Substitutions in a minibinder against the bacterial S23 ribosomal protein

The target is the bacterial S23 ribosomal protein, with this sequence: MFYKDLDVYKKSIDFVVDIYKTTESFPESEKFGLISQLRRAAVSLPSNLAEGSGRNGRKELINFLHLARGSLFEIGTQLEISHRLRFVSQENYAKLEERRATIQRMMNALISSLRKKGENND

We start from this minibinder, our first baseline: SEEEAEEAAEAEEALERAEELLEEAEEAFEEGDNDEASRLYDQSFEAADEAITKGNDDGIEVIRQVLEGIFQVIIDQYNRLNQ

Computed backbone of the complex, before any changes:
């Protein structure tokens, strides 16, 4: 269902903006460390989605959705490290992690839906 | 300092580039060229990130607009696949 696809992208937008805003308060010493790494991983979510969609249809989109999911895992690890280093409060970490997990569940559902369509169109 | 002023100028140049690429991506999308729109949105992303990294936080609004544009490309691609 296309609505589910819209929801995952909209939540991904909010999440990327949240990462950029959250990392604004990180120490300047992390400019090329955790700040850069988190922002790059967040940006890769929509970048992989757009690249798959703009290229060659369903199979390519599924491949790029797998890459986007890998970025969500990377973000999760980097957020946990940031929290252990006390760059992110417990409250904000919990909010970001819940948003990340929600997007991951939506991404999984989208991949499953696209695979099902491919099987039906044989 | 001279170094700070130079980095701020570079950040502003990156922001201007990001905004121009965003506009070009929107035009490519309106013309139906989803491959070109996606490519230009990606380039706008990179320029906006550069601006933010160099201290110009106005790039965050460009990031948001690029993400919205990418959604439109995905929606359009989905509709084409289901015709």
């Amino acid at each position: 269902m296309f609505y589910k696809d819209l929801d995952v992208y909209k939540k991904s937008i909010d999440f990327v903006v949240d990462i950029y805003k959250t990392t604004e308060s990180f120490p300047e010493s992390e400019k090329f460390g955790l700040i850069s790494q988190l922002r790059r991983a967040a940006v890769s979510l929509p970048s992989n989605l757009a690249e798959g969609s703009g290229r060659n249809g369903r199979k390519e989109l599924i491949n790029f959705l797998h890459l986007a999911r890998g970025s969500l895992f990377e973000i999760g690890t980097q957020l946990e490290i940031s929290h252990r280093l006390r760059f992110v409060s417990q409250e904000n970490y919990a909010k970001l992690e819940e948003r990340r997990a929600t997007i991951q569940r939506m991404m999984n559902a989208l991949i499953s839906s696209l695979r099902k369509k491919g099987e039906n169109n044989d | 300092s001279e170094e700070e002023a130079e980095e701020a100028a570079e950040a502003e140049e990156a922001l201007e580039r990001a905004e121009e690429l965003l506009e070009e991506a929107e035009e490519a999308f309106e013309e139906g060229d989803n491959d070109e729109a996606s490519r230009l949105y990606d380039q706008s992303f990179e320029a906006a990130d550069e601006a933010i990294t160099k201290g110009n936080d106005d790039g965050i609004e460009v990031i948001r607009q690029v993400l919205e544009g990418i959604f439109q490309v995905i929606i359009d691609q989905y509709n084409r696949l289901n015709q």

All structures and binding changes described here are computed predictions, not experimental observations.

In the first mutant we change Leu67 to Tyr, in the binder's third helix, and predicted binding is reduced. The leucine rests against Ile13, Val16 and Pro46 of the target, a nonpolar patch well suited to a branched hydrocarbon. With tyrosine, the binder can no longer be placed reliably, so we have no new contacts to read. The larger ring and its polar hydroxyl probably fit this patch poorly. We keep the leucine.

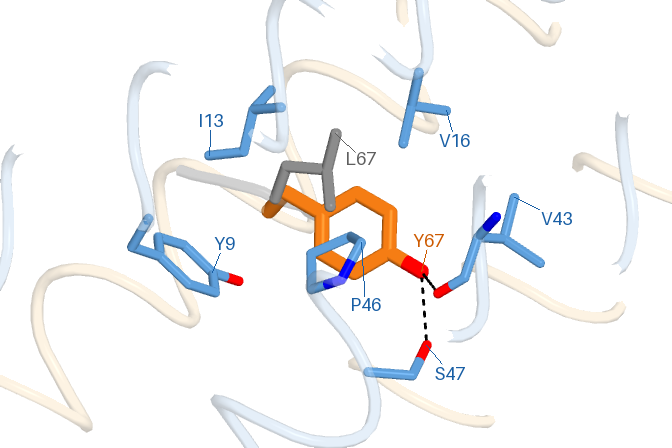
Binder Leu67 to Tyr, with the old side chain in gray, the new one in orange, and target residues Tyr9, Ile13, Val16, Val43, Pro46 and Ser47 in blue. Only one of the repeated predictions is pictured each time, with dashes for its possible hydrogen bonds; only those that persist from model to model count as bonds in the text.

Farther along that helix we take Gln77 to Ala, which leaves predicted binding about the same. Either side chain lies against the target's Ser53, so the glutamine's amide seems dispensable. Elsewhere, binder residues Asp35, Tyr78 and Leu81 pick up contacts with the target's Gly54, Leu114 and Arg58, respectively, without a net benefit. The baseline stands.

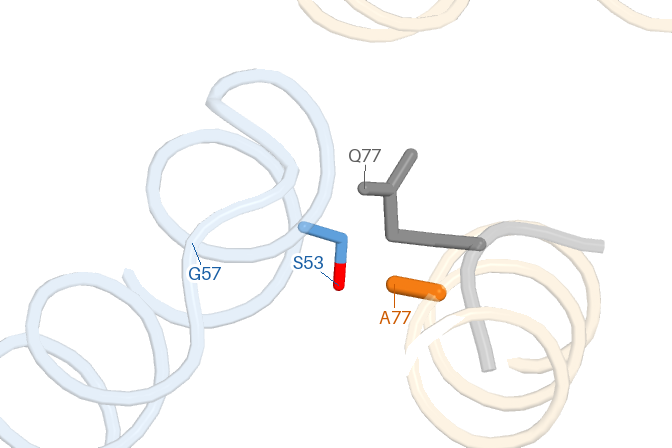
Binder Gln77 to Ala, beside target Ser53 and Gly57.

Next comes Ile60 to Phe, early in the third helix, and the modelled interface deteriorates. The isoleucine sits against the ring of the target's Tyr20, whereas the mutant has no dependable binding position. Both side chains are hydrophobic, which suggests that size and shape matter here as well as greasiness. Ile60 stays.

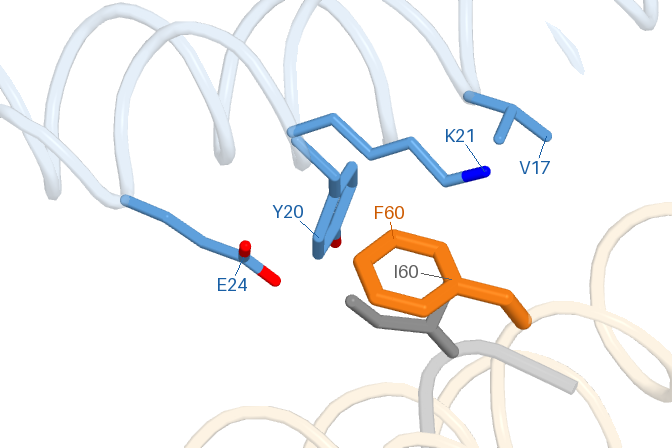
Binder Ile60 to Phe, with target Val17, Tyr20, Lys21 and Glu24.

Changing Glu68 to Lys, midway along the same helix, is predicted to destabilize the complex. The glutamate leans on the target's Ile13, and with lysine the arrangement of the two proteins becomes uncertain. Reversing the charge may be unfavorable here, but the glutamate has no salt bridge with the target to lose, so the contacts do not settle the cause. We set this mutant aside.

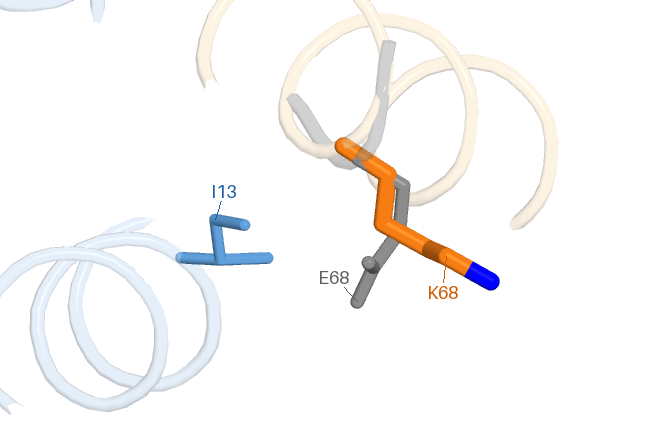
Binder Glu68 to Lys, next to target Ile13.

Now we take Asp57 to Ser, at the start of the third helix, and the modelled interface improves greatly. The aspartate holds its negative charge close to another, on the target's Glu24. Serine is neutral, and its hydroxyl forms a hydrogen bond with that same glutamate. The likely explanation is that one small substitution both removes a repulsion and adds an attraction. This mutant becomes the baseline.

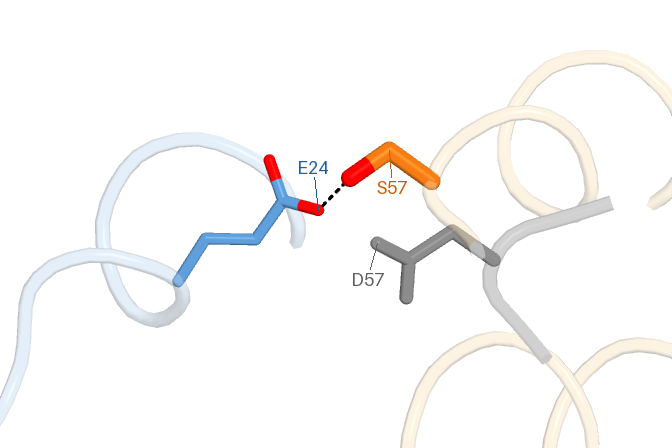
Binder Asp57 to Ser, facing target Glu24.

With Ser57 in place, we change Phe71 to Val in the third helix. Predicted binding is reduced. The phenylalanine ring spans the target's Leu6 and Tyr9, while valine reaches only Tyr9. It is probably too short to cover this nonpolar surface, and its branching next to the backbone is also less comfortable in a helix. We retain Phe71.

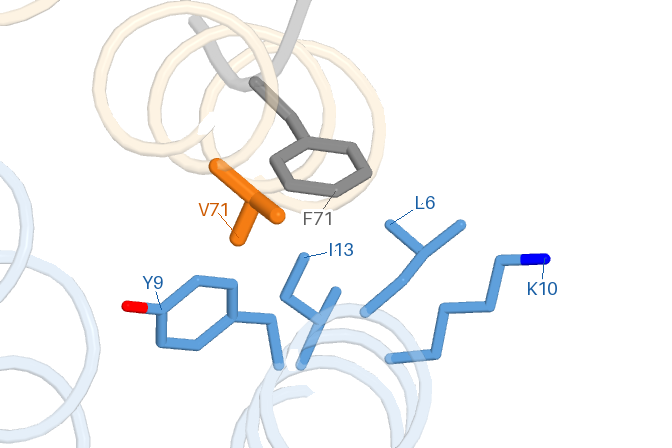
Binder Phe71 to Val, among target Leu6, Tyr9, Lys10 and Ile13.

Near the binder's C terminus, Leu81 to Ser makes no appreciable difference to predicted binding. The leucine only grazes Asn56, in a loop of the target, and the serine has no lasting contact at all. Such a marginal contact apparently costs little to give up, and we stay with the baseline.

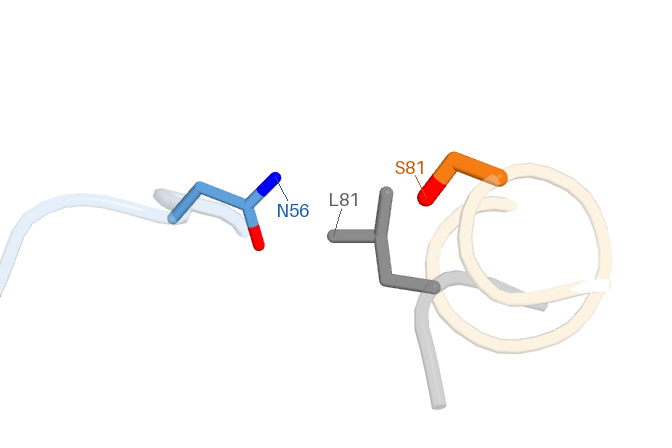
Binder Leu81 to Ser, near target Asn56.

Back toward the start of the third helix, Ile60 to Ala is predicted to destabilize the complex severely. In the current baseline, the isoleucine nestles among the target's Val17, Tyr20 and Lys21. Alanine offers only a methyl group, which presumably leaves that space unfilled, and no trustworthy bound structure emerges. Since the larger phenylalanine also fares badly, this site seems to call for a close fit. We keep the isoleucine.

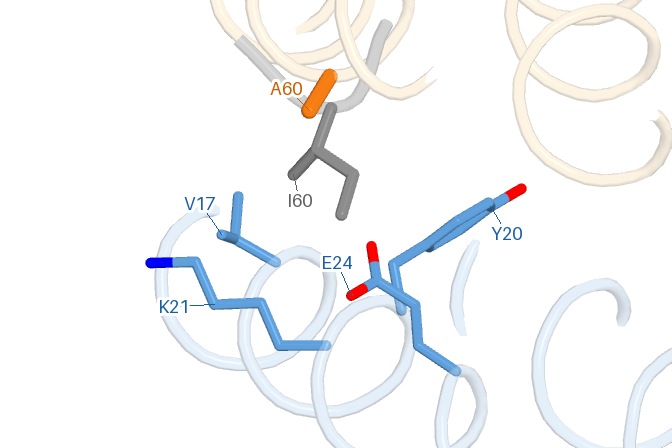
Binder Ile60 to Ala, with target Val17, Tyr20, Lys21 and Glu24.

When we change Ile75 to Leu, later in that helix, predicted binding is essentially unchanged. The isoleucine has no consistent partner on the target, while the leucine, with the same atoms branched differently, reaches the target's Phe2. An added contact, then, need not mean a better design. The substitution is not carried forward.

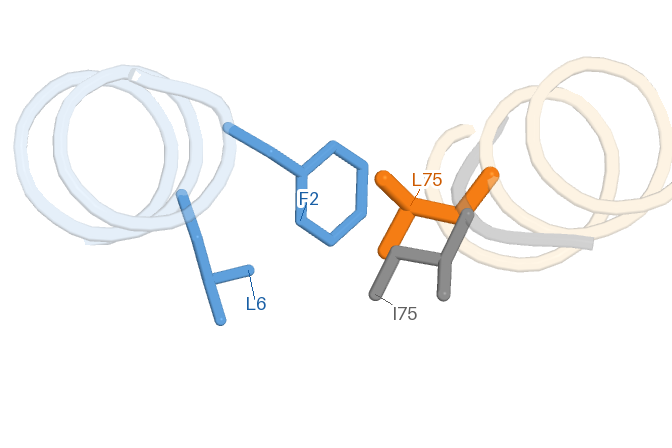
Binder Ile75 to Leu, beside target Phe2 and Leu6.

Leu67 to Tyr now comes up on the baseline containing Ser57, and the modelled interface deteriorates. This time we can inspect the contacts. The tyrosine keeps the leucine's contacts with the target's Ile13 and Pro46 but loses Val16. It gains a hydrogen bond to the target's Ser47 and a backbone hydrogen bond to its Tyr9, and the binder shifts position. The new bonds seem not to repay the disturbed nonpolar fit, so Leu67 remains.

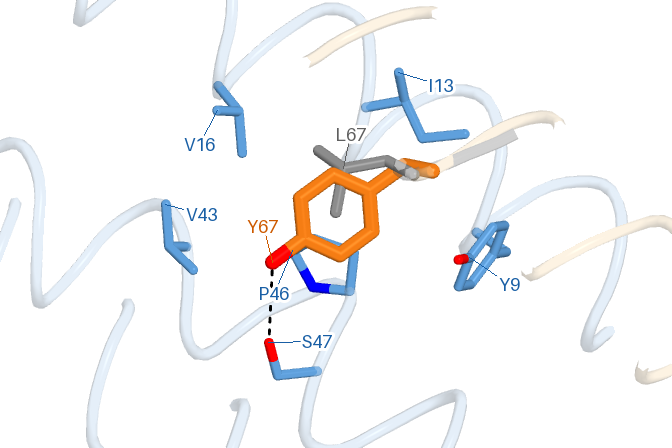
Binder Leu67 to Tyr, among target Tyr9, Ile13, Val16, Val43, Pro46 and Ser47.

Two helical turns farther on, we take Ile74 to Lys, which is predicted to stabilize the complex. The isoleucine touches the target's Ala50. Lysine preserves that contact and adds a salt bridge with the target's neighboring Glu51. It probably suits this spot because it combines a hydrocarbon stem, able to lie along a nonpolar surface, with a positive tip that can reach an acid. Lys74 joins Ser57 in the baseline.

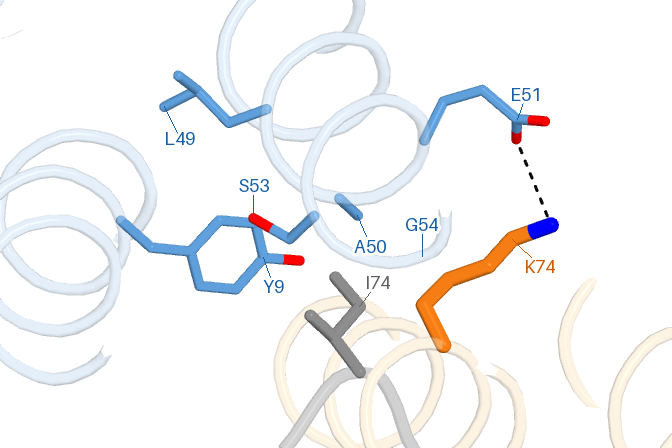
Binder Ile74 to Lys, with target Tyr9, Leu49, Ala50, Glu51, Ser53 and Gly54.

Over in the first helix, Glu7 to Lys leaves the modelled interface about as good as before. In this baseline the glutamate has no persistent contact with the target, and the lysine merely brushes the target's Glu28. Bringing opposite charges loosely together is apparently not enough. We keep Glu7.

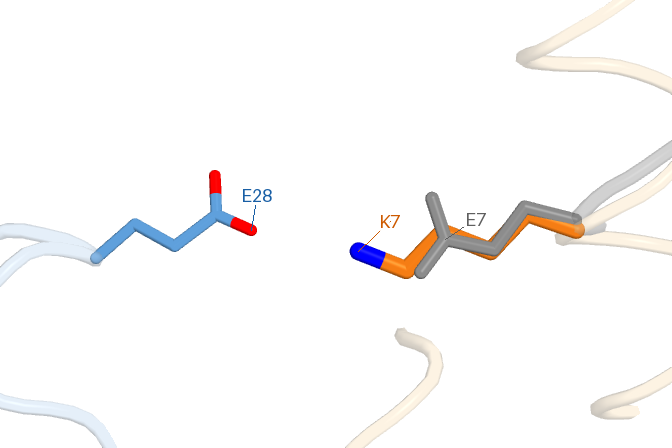
Binder Glu7 to Lys, near target Glu28.

In the second helix we change Ile52 to Val, and predicted binding is improved. Both residues press against the target's Tyr20, and the differences appear elsewhere: the binder's Ile63 also meets that tyrosine, and the binder's Glu7 forms a salt bridge with the target's Lys31. These contacts, present in the starting design, are regained here. Trimming one carbon may let the helices settle more comfortably on the target, though the contact at position 52 alone does not explain the gain. We carry Val52 forward.

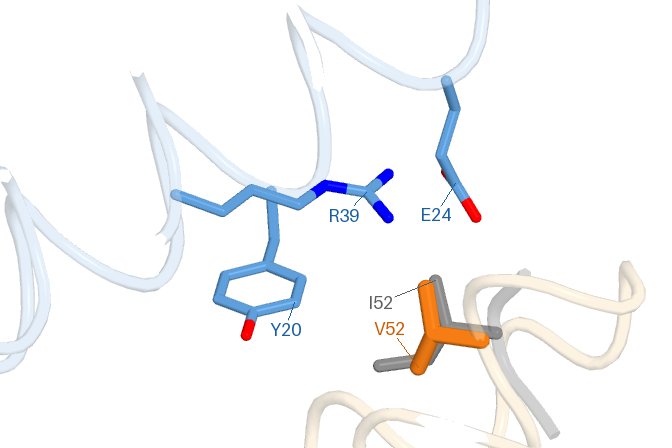
Binder Ile52 to Val, with target Tyr20, Glu24 and Arg39.

One turn earlier in that helix, we take Asp49 to Arg. The modelled interface deteriorates sharply. The aspartate makes a hydrogen bond with the target's Tyr20, a natural pairing for a carboxylate and a phenolic hydroxyl, whereas arginine hardly engages that residue. The binder's Ile60 also loses contact with the target's Lys21, although the binder's Lys74 gains one with the target's Gly54. The lost hydrogen bond and looser packing nearby plausibly account for the decline. Asp49 stays.

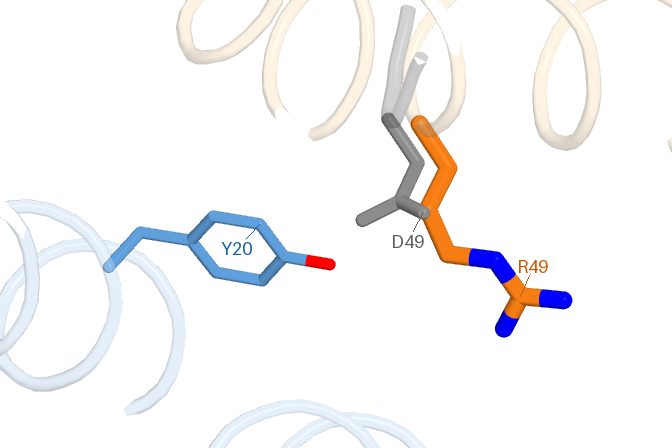
Binder Asp49 to Arg, facing target Tyr20.

With Phe71 to Met, in the third helix, predicted binding holds roughly level. Methionine keeps the ring's contacts with the target's Leu6, Tyr9 and Ala50 and extends to its Phe2 and Ser53, while the binder's Lys74 picks up the target's Gly54. Set beside the valine result, this suggests that the position needs nonpolar reach and can do without an aromatic ring. The baseline keeps phenylalanine.

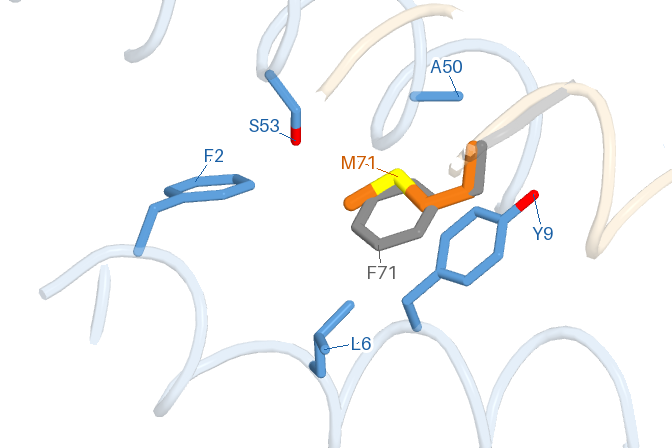
Binder Phe71 to Met, among target Phe2, Leu6, Tyr9, Ala50 and Ser53.

Changing Ala11 to Gly, in the first helix, is predicted neither to stabilize nor to destabilize the complex appreciably. Neither residue is in steady touch with the target. Glycine generally weakens a helix, but any such cost does not show in this comparison. We leave the alanine in place.

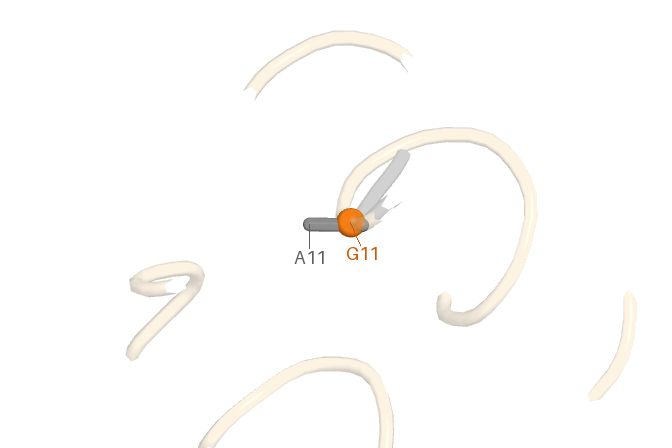
Binder Ala11 to Gly, with no target residue close enough to be drawn.

Next we take Ile63 to Val in the third helix, and predicted binding is practically unchanged. The shorter side chain still meets the target's Tyr20, so the extra carbon seems unnecessary for that contact. Notice that the same substitution helps at binder position 52, against the same tyrosine: the effect of a trim depends on where it is made. Ile63 is retained.

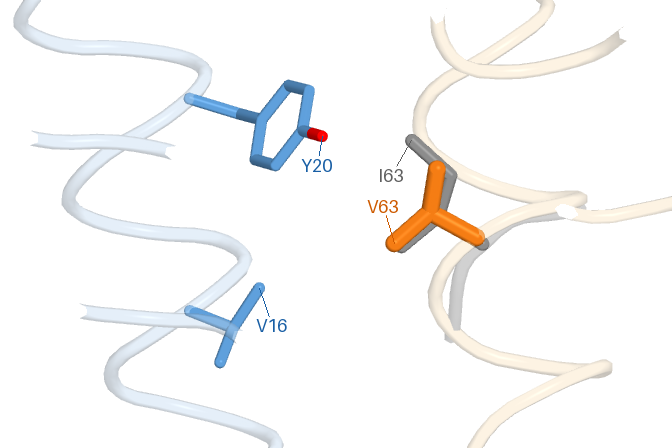
Binder Ile63 to Val, beside target Val16 and Tyr20.

At the tip of the third helix, Asn82 to Tyr leaves the modelled interface no better and no worse. The asparagine skims the target's Asn56. The tyrosine makes fuller contact with it, and the binder's Tyr78 now joins in. Extra packing against this loop apparently adds little, and the baseline stays as it is.

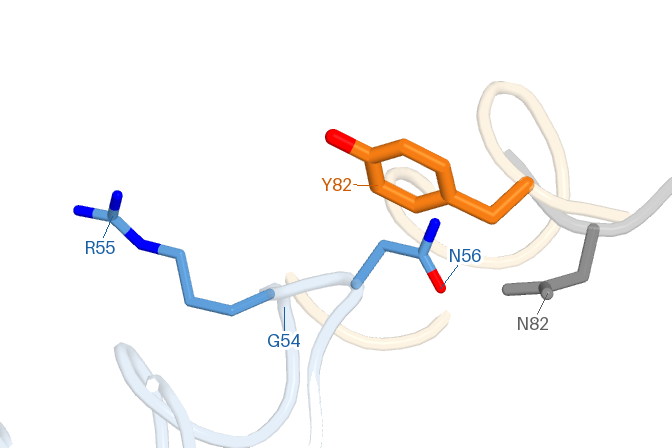
Binder Asn82 to Tyr, with target Gly54, Arg55 and Asn56.

In the second helix we change Gln43 to Glu, and predicted binding remains much the same. The substitution adds a negative charge with almost no change of shape, and neither side chain has a regular partner on the target, which probably explains the indifference. We keep the glutamine.

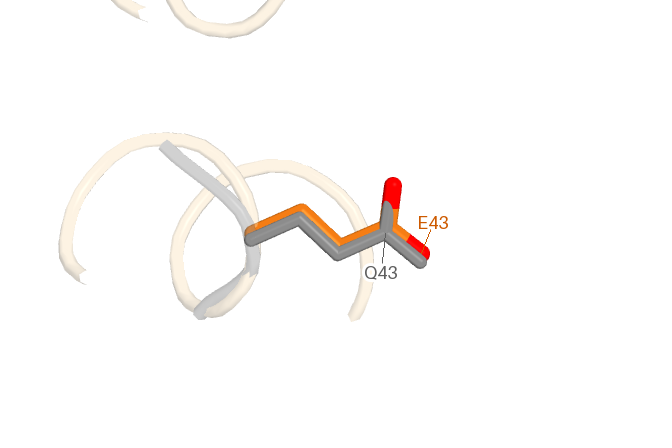
Binder Gln43 to Glu, with no target residue near enough to be shown.

The best design overall therefore carries Asp57 to Ser, Ile74 to Lys and Ile52 to Val. Its predicted binding is greatly improved over the starting design, and its interface is modelled with confidence.

Here is its sequence: SEEEAEEAAEAEEALERAEELLEEAEEAFEEGDNDEASRLYDQSFEAADEAVTKGNSDGIEVIRQVLEGIFQVKIDQYNRLNQ

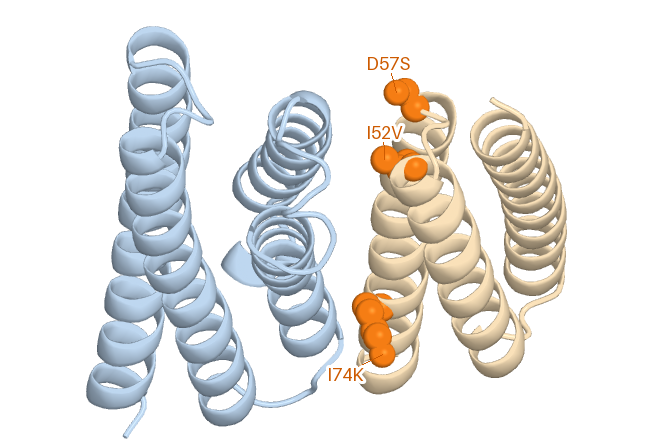
The whole final complex, with the target in pale blue, the binder in pale orange, and the substituted side chains Val52, Ser57 and Lys74 as orange spheres.

So what does this target want from a binder? The predictions favor a stripe of well-fitted nonpolar side chains along the binder's third helix. At position 60 they favor isoleucine, among the target's Val17, Tyr20 and Lys21. At position 67 they favor leucine, against the target's Ile13, Val16 and Pro46. Position 71 takes phenylalanine or methionine, either being long enough to span the target's Leu6, Tyr9 and Ala50.

The target's Tyr20 is a focal point, where the binder's second and third helices work together. Here the predictions favor a compact valine at position 52, either isoleucine or valine at 63, and a short hydrogen-bond acceptor, aspartate, at 49.

Along the stripe, they favor partners for the target's acids: a small neutral hydrogen-bond donor at position 57 for Glu24, and a long positive side chain at 74 for Glu51. The final model also has salt bridges from the binder's Arg64 to the target's Asp14 and from the binder's Glu7 to the target's Lys31, though no mutant isolates their worth.

What the predictions disfavor is a negative charge at binder position 57, arginine at 49, lysine at 68, the bulkier aromatics tried at 60 and 67, and side chains too short for the space at 60 or 71. They are largely indifferent to the substitutions tried in the first helix and near the C terminus, and favor attention to fit and charge along the main binding face over extra contacts at its edges.